# Nanobody mutations against a Bacillota acyl carrier protein

Target, acyl carrier protein: MTFDKLKAIIVEQFDVDEALVTPEADMQEDLGIDSLDVVDLIVIISEEFDIEIPDEAVDNIKTVGDIVAYIDSQQAE

Starting nanobody (both chains are numbered sequentially): DVQLVESGGGLVHPGGSLRLSCAASGRTSGLYTMGWFRQAPGKDREFVAAIRLILGRTYYADSVQGRFTISRDNDKNSVYLQMNSLKPEDTAVYYCAATKKLLSRFRAEKFAYWGRGTQVTVSS

In silico complex, binder last:
């Protein structure tokens, strides 16, 4: 499942408290992952999910759920 | 697994410069962060500098900001530490470290791979 895979990546990469990673979690305010960290993370996510995330989509990311929604939109069957 | 080999240490006078190199080999895919730590006699190992290998963002300890520069080659298998304006308090064994994590805080226990260290001595 997209959220569970994304959560595992975030926890592993940034060593954040697993309990804080929810779909509603704000990347910066709740997880301490700043906008430049998100850019690095997006590169990893693009490779892991085999998708492309354009710059304008990155600018709209605020929460973990925002990333999940974008990934799901690119992998819809 | 991942092997890290440092080079470039030595003896230098205060105000001098040295350039450290660290070559990574083995299963290096997925290395996202490489950096340098140092340990002076009787002290804990401390963070010096790090570089994110995806986009090249760099990070420095306050004590070296403006004097040291971390960089990498285009292949991401080697990193360098240019140390300028060296002071006696920079005397330490310098260790190359790497991890397959991005990290937002560069604590030694979060780095999985370590070199054997290279001695840097700054004395008159």
């Amino acid at each position: 499942m997209t959220f569970d895979k994304l959560k595992a990546i975030i926890v592993e990469q940034f060593d954040v408290d697993e309990a804080l990673v929810t779909p509603e979690a704000d990347m910066q305010e709740d997880l301490g992952i700043d906008s430049l960290d998100v850019v690095d993370l997006i590169v990893i996510i693009s490779e892991e999910f085999d998708i492309e995330i354009p710059d304008e989509a990155v600018d709209n990311i605020k929460t973990v759920g925002d990333i999940v929604a974008y990934i799901d939109s690119q992998q819809a069957e | 697994d991942v092997q890290l080999v440092e080079s470039g240490g030595g003896l230098v006078h205060p105000g001098g410069s040295l350039r450290l190199s660290c070559a990574a080999s083995g299963r290096t895919s997925g290395l996202y962060t490489m950096g340098w730590f140092r340990q002076a006699p009787g002290k804990d190992r401390e963070f010096v500098a790090a570089i994110r290998l995806i986009l090249g963002r760099t990070y420095y300890a306050d004590s070296v900001q403006g004097r040291f520069t971390i960089s990498r080659d285009n292949d991401k298998n080697s990193v360098y530490l240019q140390m300028n304006s060296l002071k006696p308090e920079d005397t330490a064994v310098y260790y190359c470290a790497a991890t397959k994590k991005l990290l937002s805080r560069f604590r030694a226990e979060k780095f999985a791979y370590w070199g054997r260290g290279t001695q840097v001595t700054v004395s008159s």

All structures and binding changes here are computed predictions, not laboratory measurements.

## Y32H + L55V

The nanobody's Y32, in CDR1, rests against target Q13 and I44, and its L55, in CDR2, against target V39 and D40. What happens when both shrink?

Result: Predicted affinity decreases, and the starting design remains the incumbent. The variant has no reliable binding pose. Either smaller side chain might weaken packing, but their effects cannot be separated.

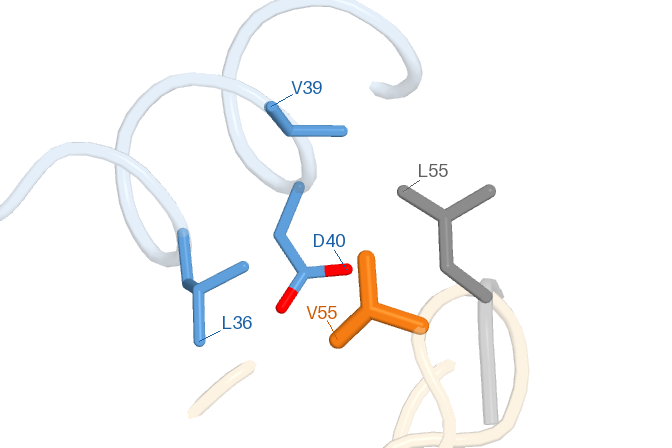
L55V near target L36, V39 and D40, with the old side chain gray, the new one orange and target residues blue. These views use one predicted model apiece and draw its polar contacts as dashes; some don't hold up in repeat predictions, and the text doesn't count them.

## Y32N

Can a small amide replace the Y32 ring that lies against target Q13 and I44?

Result: This variant is inferior by the score and cannot be placed with confidence. Asparagine probably lacks the broad surface that tyrosine offers to the hydrophobic I44.

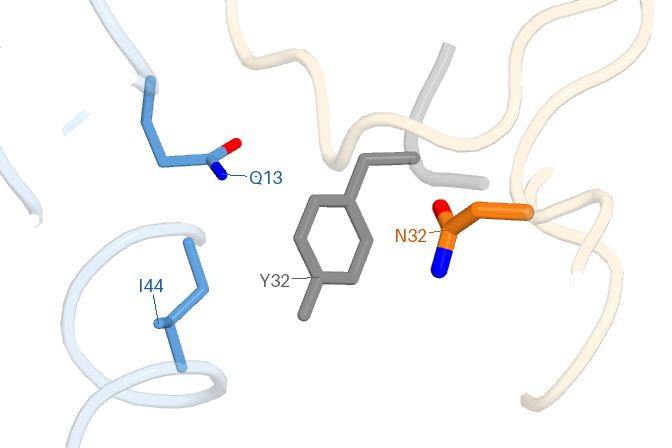
Y32N with target Q13 and I44.

## L55S

L55 presents a nonpolar side chain to target V39 and D40. How does serine compare?

Result: The mutation is expected to enhance affinity, and this variant becomes the incumbent. S55 hydrogen-bonds to target D40 through both backbone and side chain. A polar partner may suit that carboxylate better than leucine does.

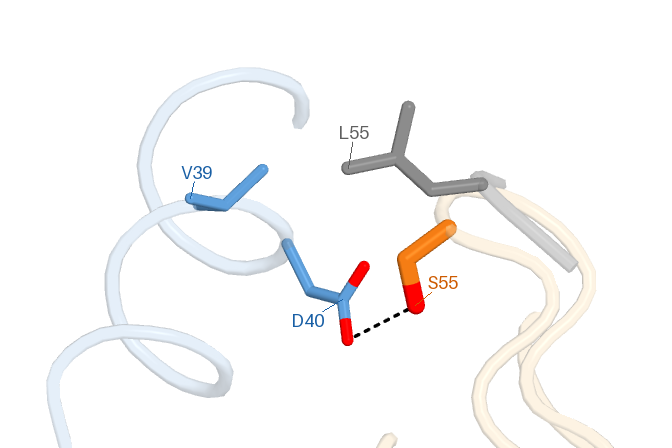
L55S with target V39 and D40.

## L102T

In CDR3, L102 contacts target Q13, F14, D40, L41 and I44, while its backbone hydrogen-bonds to Q13. What does threonine do here?

Result: Predicted affinity decreases sharply, and no dependable pose emerges. Threonine is shorter and partly polar, so it probably cannot fill the largely hydrophobic site that leucine occupies.

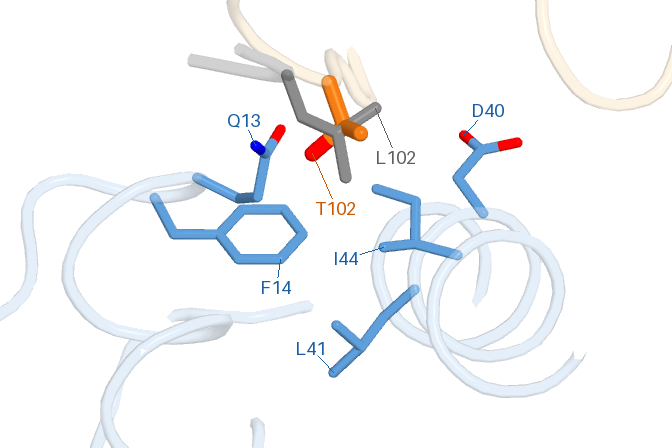
L102T with target Q13, F14, D40, L41 and I44.

## S55K + K100R

S55 hydrogen-bonds to target D40, and the backbone of K100, in CDR3, to target Q13. How do lysine and arginine fare in their places?

Result: The pair is superior by the score, and both mutations enter the incumbent. K55 lies along target V39 and D40 and forms a salt bridge with the target's own D55, while R100 only grazes Q13 in this model. Lysine's combination of a hydrocarbon stem and a charged tip could explain the gain, though neither mutation is tested alone.

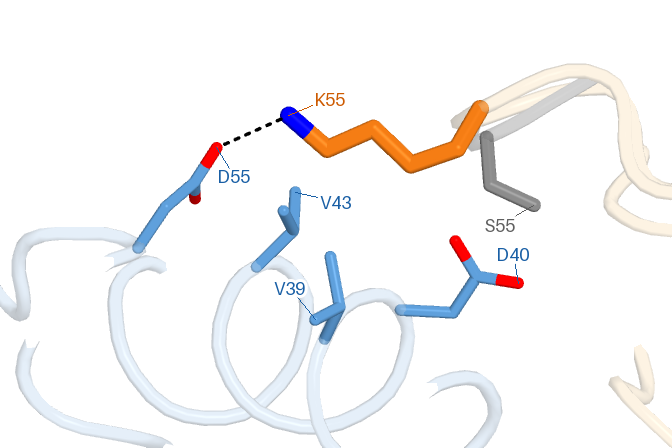
S55K with target V39, D40, V43 and D55.

## L102R

L102 sits among target Q13, F14, L41, I44 and the acidic D40. What follows from giving it a positive charge?

Result: Arginine is expected to reduce affinity greatly, and the binding pose becomes uncertain. Pairing with D40 is conceivable, but burying a bulky charged group among nonpolar residues probably costs more. As with threonine, the site appears to prefer leucine's shape and hydrophobicity.

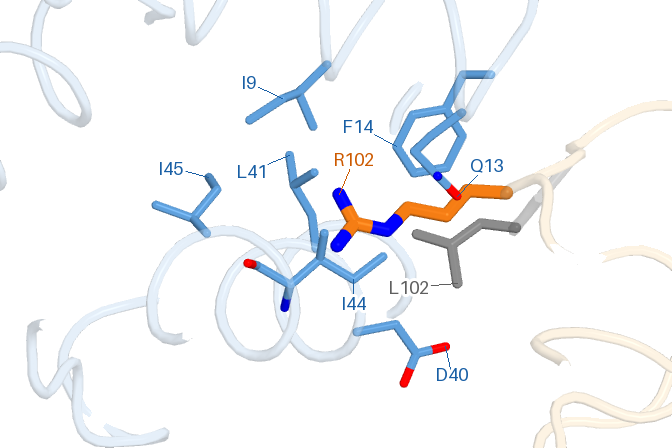
L102R, overlaid on the incumbent's pose, with target I9, Q13, F14, D40, L41, I44 and I45.

## S104L

S104, in CDR3, makes only glancing contact with target F14. What is the effect of a larger, nonpolar residue?

Result: Predicted affinity increases substantially, and L104 joins K55 and R100 in the incumbent. Leucine packs against F14, and the nanobody's K101 gains contact with target Q13. The likely benefit is that leucine covers hydrophobic surface that serine hardly reaches.

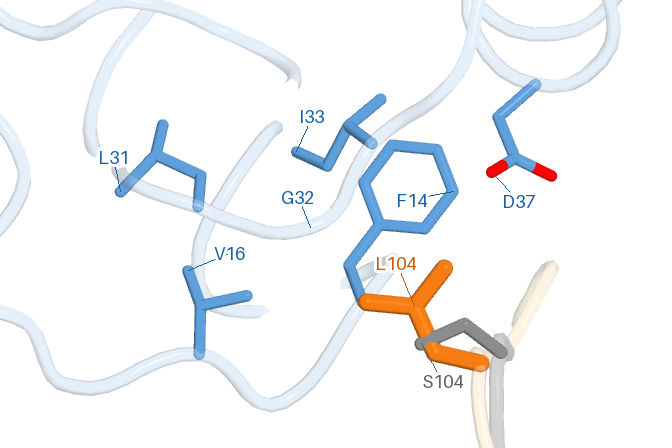
S104L with target F14, V16, L31, G32, I33 and D37.

## K101R

K101, in CDR3, now leans on target Q13. Does it matter which basic residue sits here?

Result: The arginine variant is far inferior by the score. R101 keeps the Q13 contact and adds hydrogen bonds to the backbone of target E12 and Q13. Across the interface, however, the nanobody's I54 loses contact with target D40 and I44, and K55 loses its salt bridge to target D55. The new bonds may shift the nanobody at the expense of CDR2.

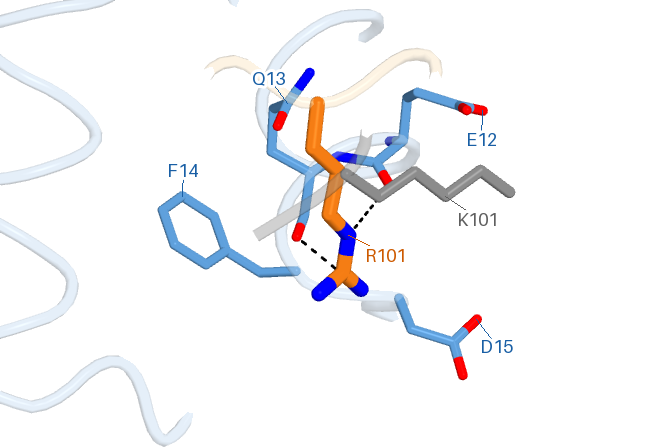
K101R with target E12, Q13, F14 and D15.

## L103I

L103, in CDR3, meets target Q13 through a backbone-to-backbone hydrogen bond. How does its isomer perform?

Result: A large decrease in affinity is predicted, with no trustworthy pose. The contacts do not explain this, since isoleucine has the same backbone. Branching nearer the main chain might disturb the loop's shape.

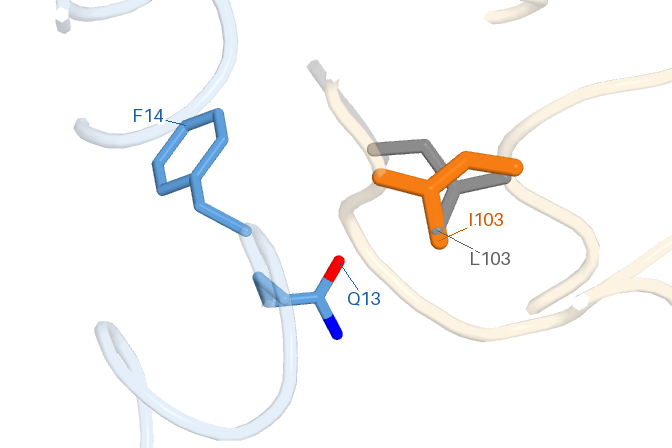
L103I, overlaid on the incumbent's pose, with target Q13 and F14.

## R52N + K101D

R52, in CDR2, forms salt bridges with target D37 and D40, and K101 touches target Q13. What if one becomes neutral and the other acidic?

Result: Together they are expected to reduce affinity severely, and the complex is not confidently modelled. Asparagine cannot make salt bridges, and aspartate brings negative charge toward an acidic target. Either could account for the loss.

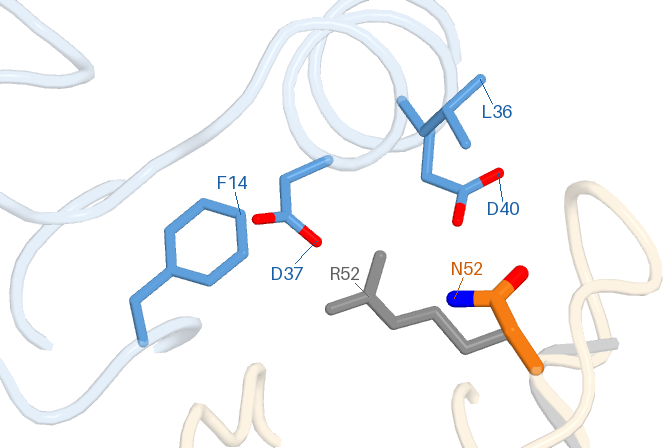
R52N, overlaid on the incumbent's pose, with target F14, L36, D37 and D40.

## R57N + R100K

R57, in CDR2, forms salt bridges with target D34 and D37 and rests on L36. In the incumbent, R100 has a backbone hydrogen bond to target Q13. What comes of replacing both arginines?

Result: Predicted affinity decreases markedly, and the placement is unreliable. Losing the charge at 57 is the likelier cause, since lysine at 100 makes the same backbone bond in an earlier design, but this pair alone cannot show that.

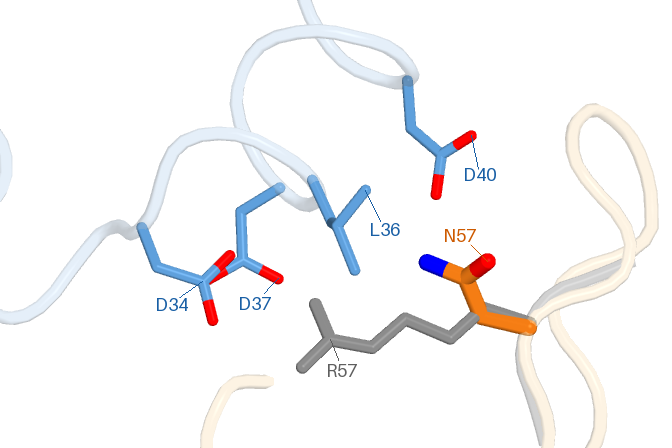
R57N, overlaid on the incumbent's pose, with target D34, L36, D37 and D40.

## Y32R

Y32 still contacts target Q13 and I44. How does a long, basic side chain compare with the ring?

Result: By the score, the variant is much inferior, and it finds no convincing pose. Together with the asparagine result, this suggests that tyrosine's packing matters more here than polarity or a charge complementary to the target.

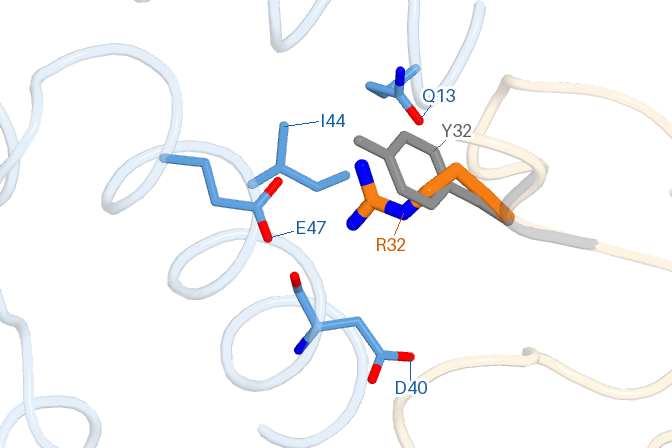
Y32R, overlaid on the incumbent's pose, with target Q13, D40, I44 and E47.

## Y59K + L103F

Y59, in CDR2, just brushes target D37, while L103 bonds to target Q13 through its backbone. What do a new charge and a new ring bring?

Result: The combination is expected to reduce affinity considerably and leaves the pose in doubt. Phenylalanine may distort CDR3, consistent with the sensitivity to isoleucine at 103, but Y59K could also contribute.

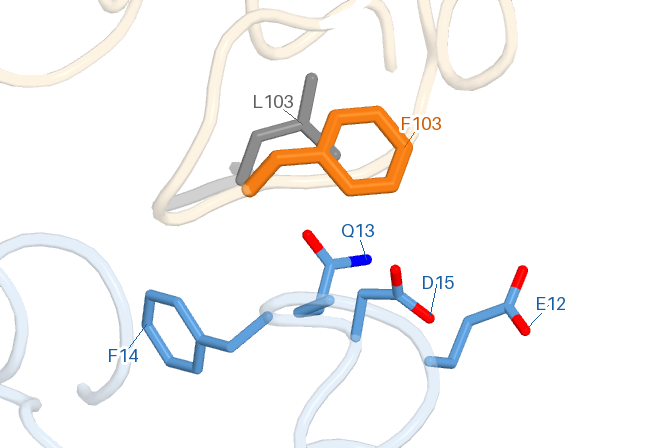
L103F, overlaid on the incumbent's pose, with target E12, Q13, F14 and D15.

## R100Y + L103P

R100 and L103 both make backbone hydrogen bonds with target Q13. How does the loop respond to tyrosine and proline?

Result: Predicted affinity decreases steeply, without a credible pose. Proline has no backbone NH and restricts loop geometry, so it could disrupt the pairing with Q13. Tyrosine's share is unknown.

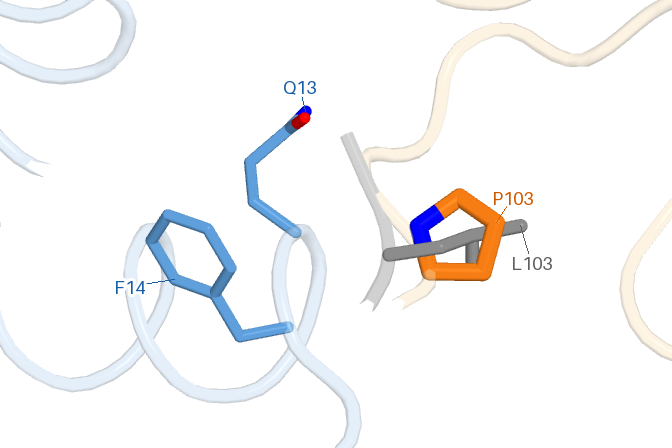
L103P, overlaid on the incumbent's pose, with target Q13 and F14.

## L104A + R107K

L104 lies against target F14, whereas R107, also in CDR3, has no persistent target contact. What happens with alanine and lysine?

Result: This variant is inferior by the score, and by a wide margin. Neither A104 nor K107 holds a stable contact with the target. Lost packing on F14 is the probable cause, in line with S104L, although an indirect effect of R107K is not excluded.

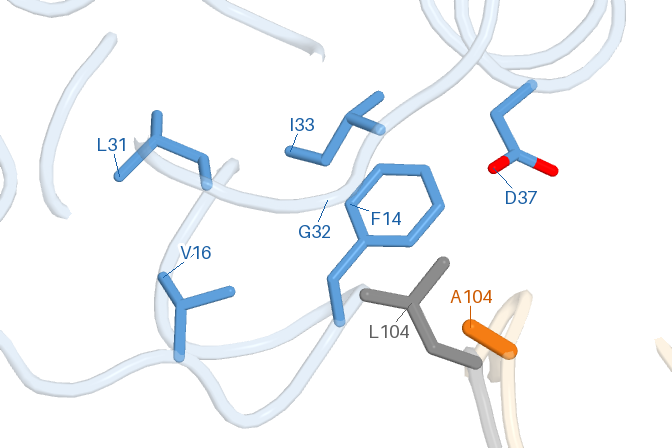
L104A with target F14, V16, L31, G32, I33 and D37.

## R57N

R57 pairs with target D34 and D37 and touches L36. What does asparagine do when R100 stays in place?

Result: A large reduction in affinity is expected, so the incumbent stands. N57 still touches L36, but both salt bridges disappear, as does the one between K55 and target D55. R57N is thus enough for a large predicted loss without R100K, probably because its charge helps hold CDR2 on the acidic surface.

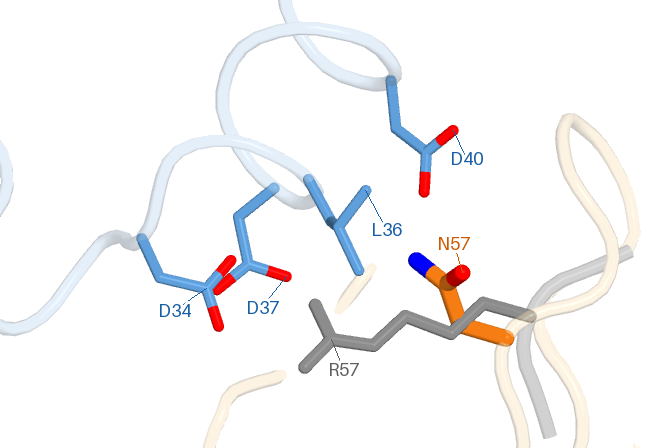
R57N with target D34, L36, D37 and D40.

## The best design and what the target wants

The best design carries L55K + K100R + S104L. It is far superior to the start by the score, and its interface is predicted with confidence.

Final nanobody: DVQLVESGGGLVHPGGSLRLSCAASGRTSGLYTMGWFRQAPGKDREFVAAIRLIKGRTYYADSVQGRFTISRDNDKNSVYLQMNSLKPEDTAVYYCAATRKLLLRFRAEKFAYWGRGTQVTVSS

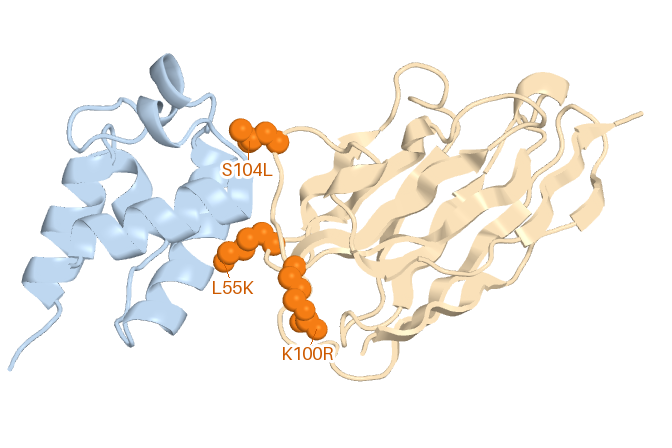
The final complex, with the target pale blue, the nanobody pale orange and side chains that differ from the start as orange spheres.

The predictions favor hydrophobic packing from CDR3 around target F14. Nanobody L102 fills the site formed with L41 and I44, while L104 adds contact with F14 and gives the largest class of improvement seen. The backbone at 100, 102 and 103 bonds to target Q13, and Y32 in CDR1 covers Q13 and I44.

On the target's acidic surface, they favor long, basic side chains in CDR2: R52 for target D37 and D40, R57 for D34 and D37, and K55 for D55. The evidence is most direct for R57, since R52 and K55 are tested only in pairs. Nanobody I54, against target V43 and I44, and K110, paired with target D15, also contribute contacts but are never mutated.

The predictions argue against polar or charged replacements at 32 and 102, small residues at 104, and removing CDR2's positive charges. Even conservative swaps call for caution in CDR3, where lysine is favored over arginine at 101 and leucine over isoleucine at 103.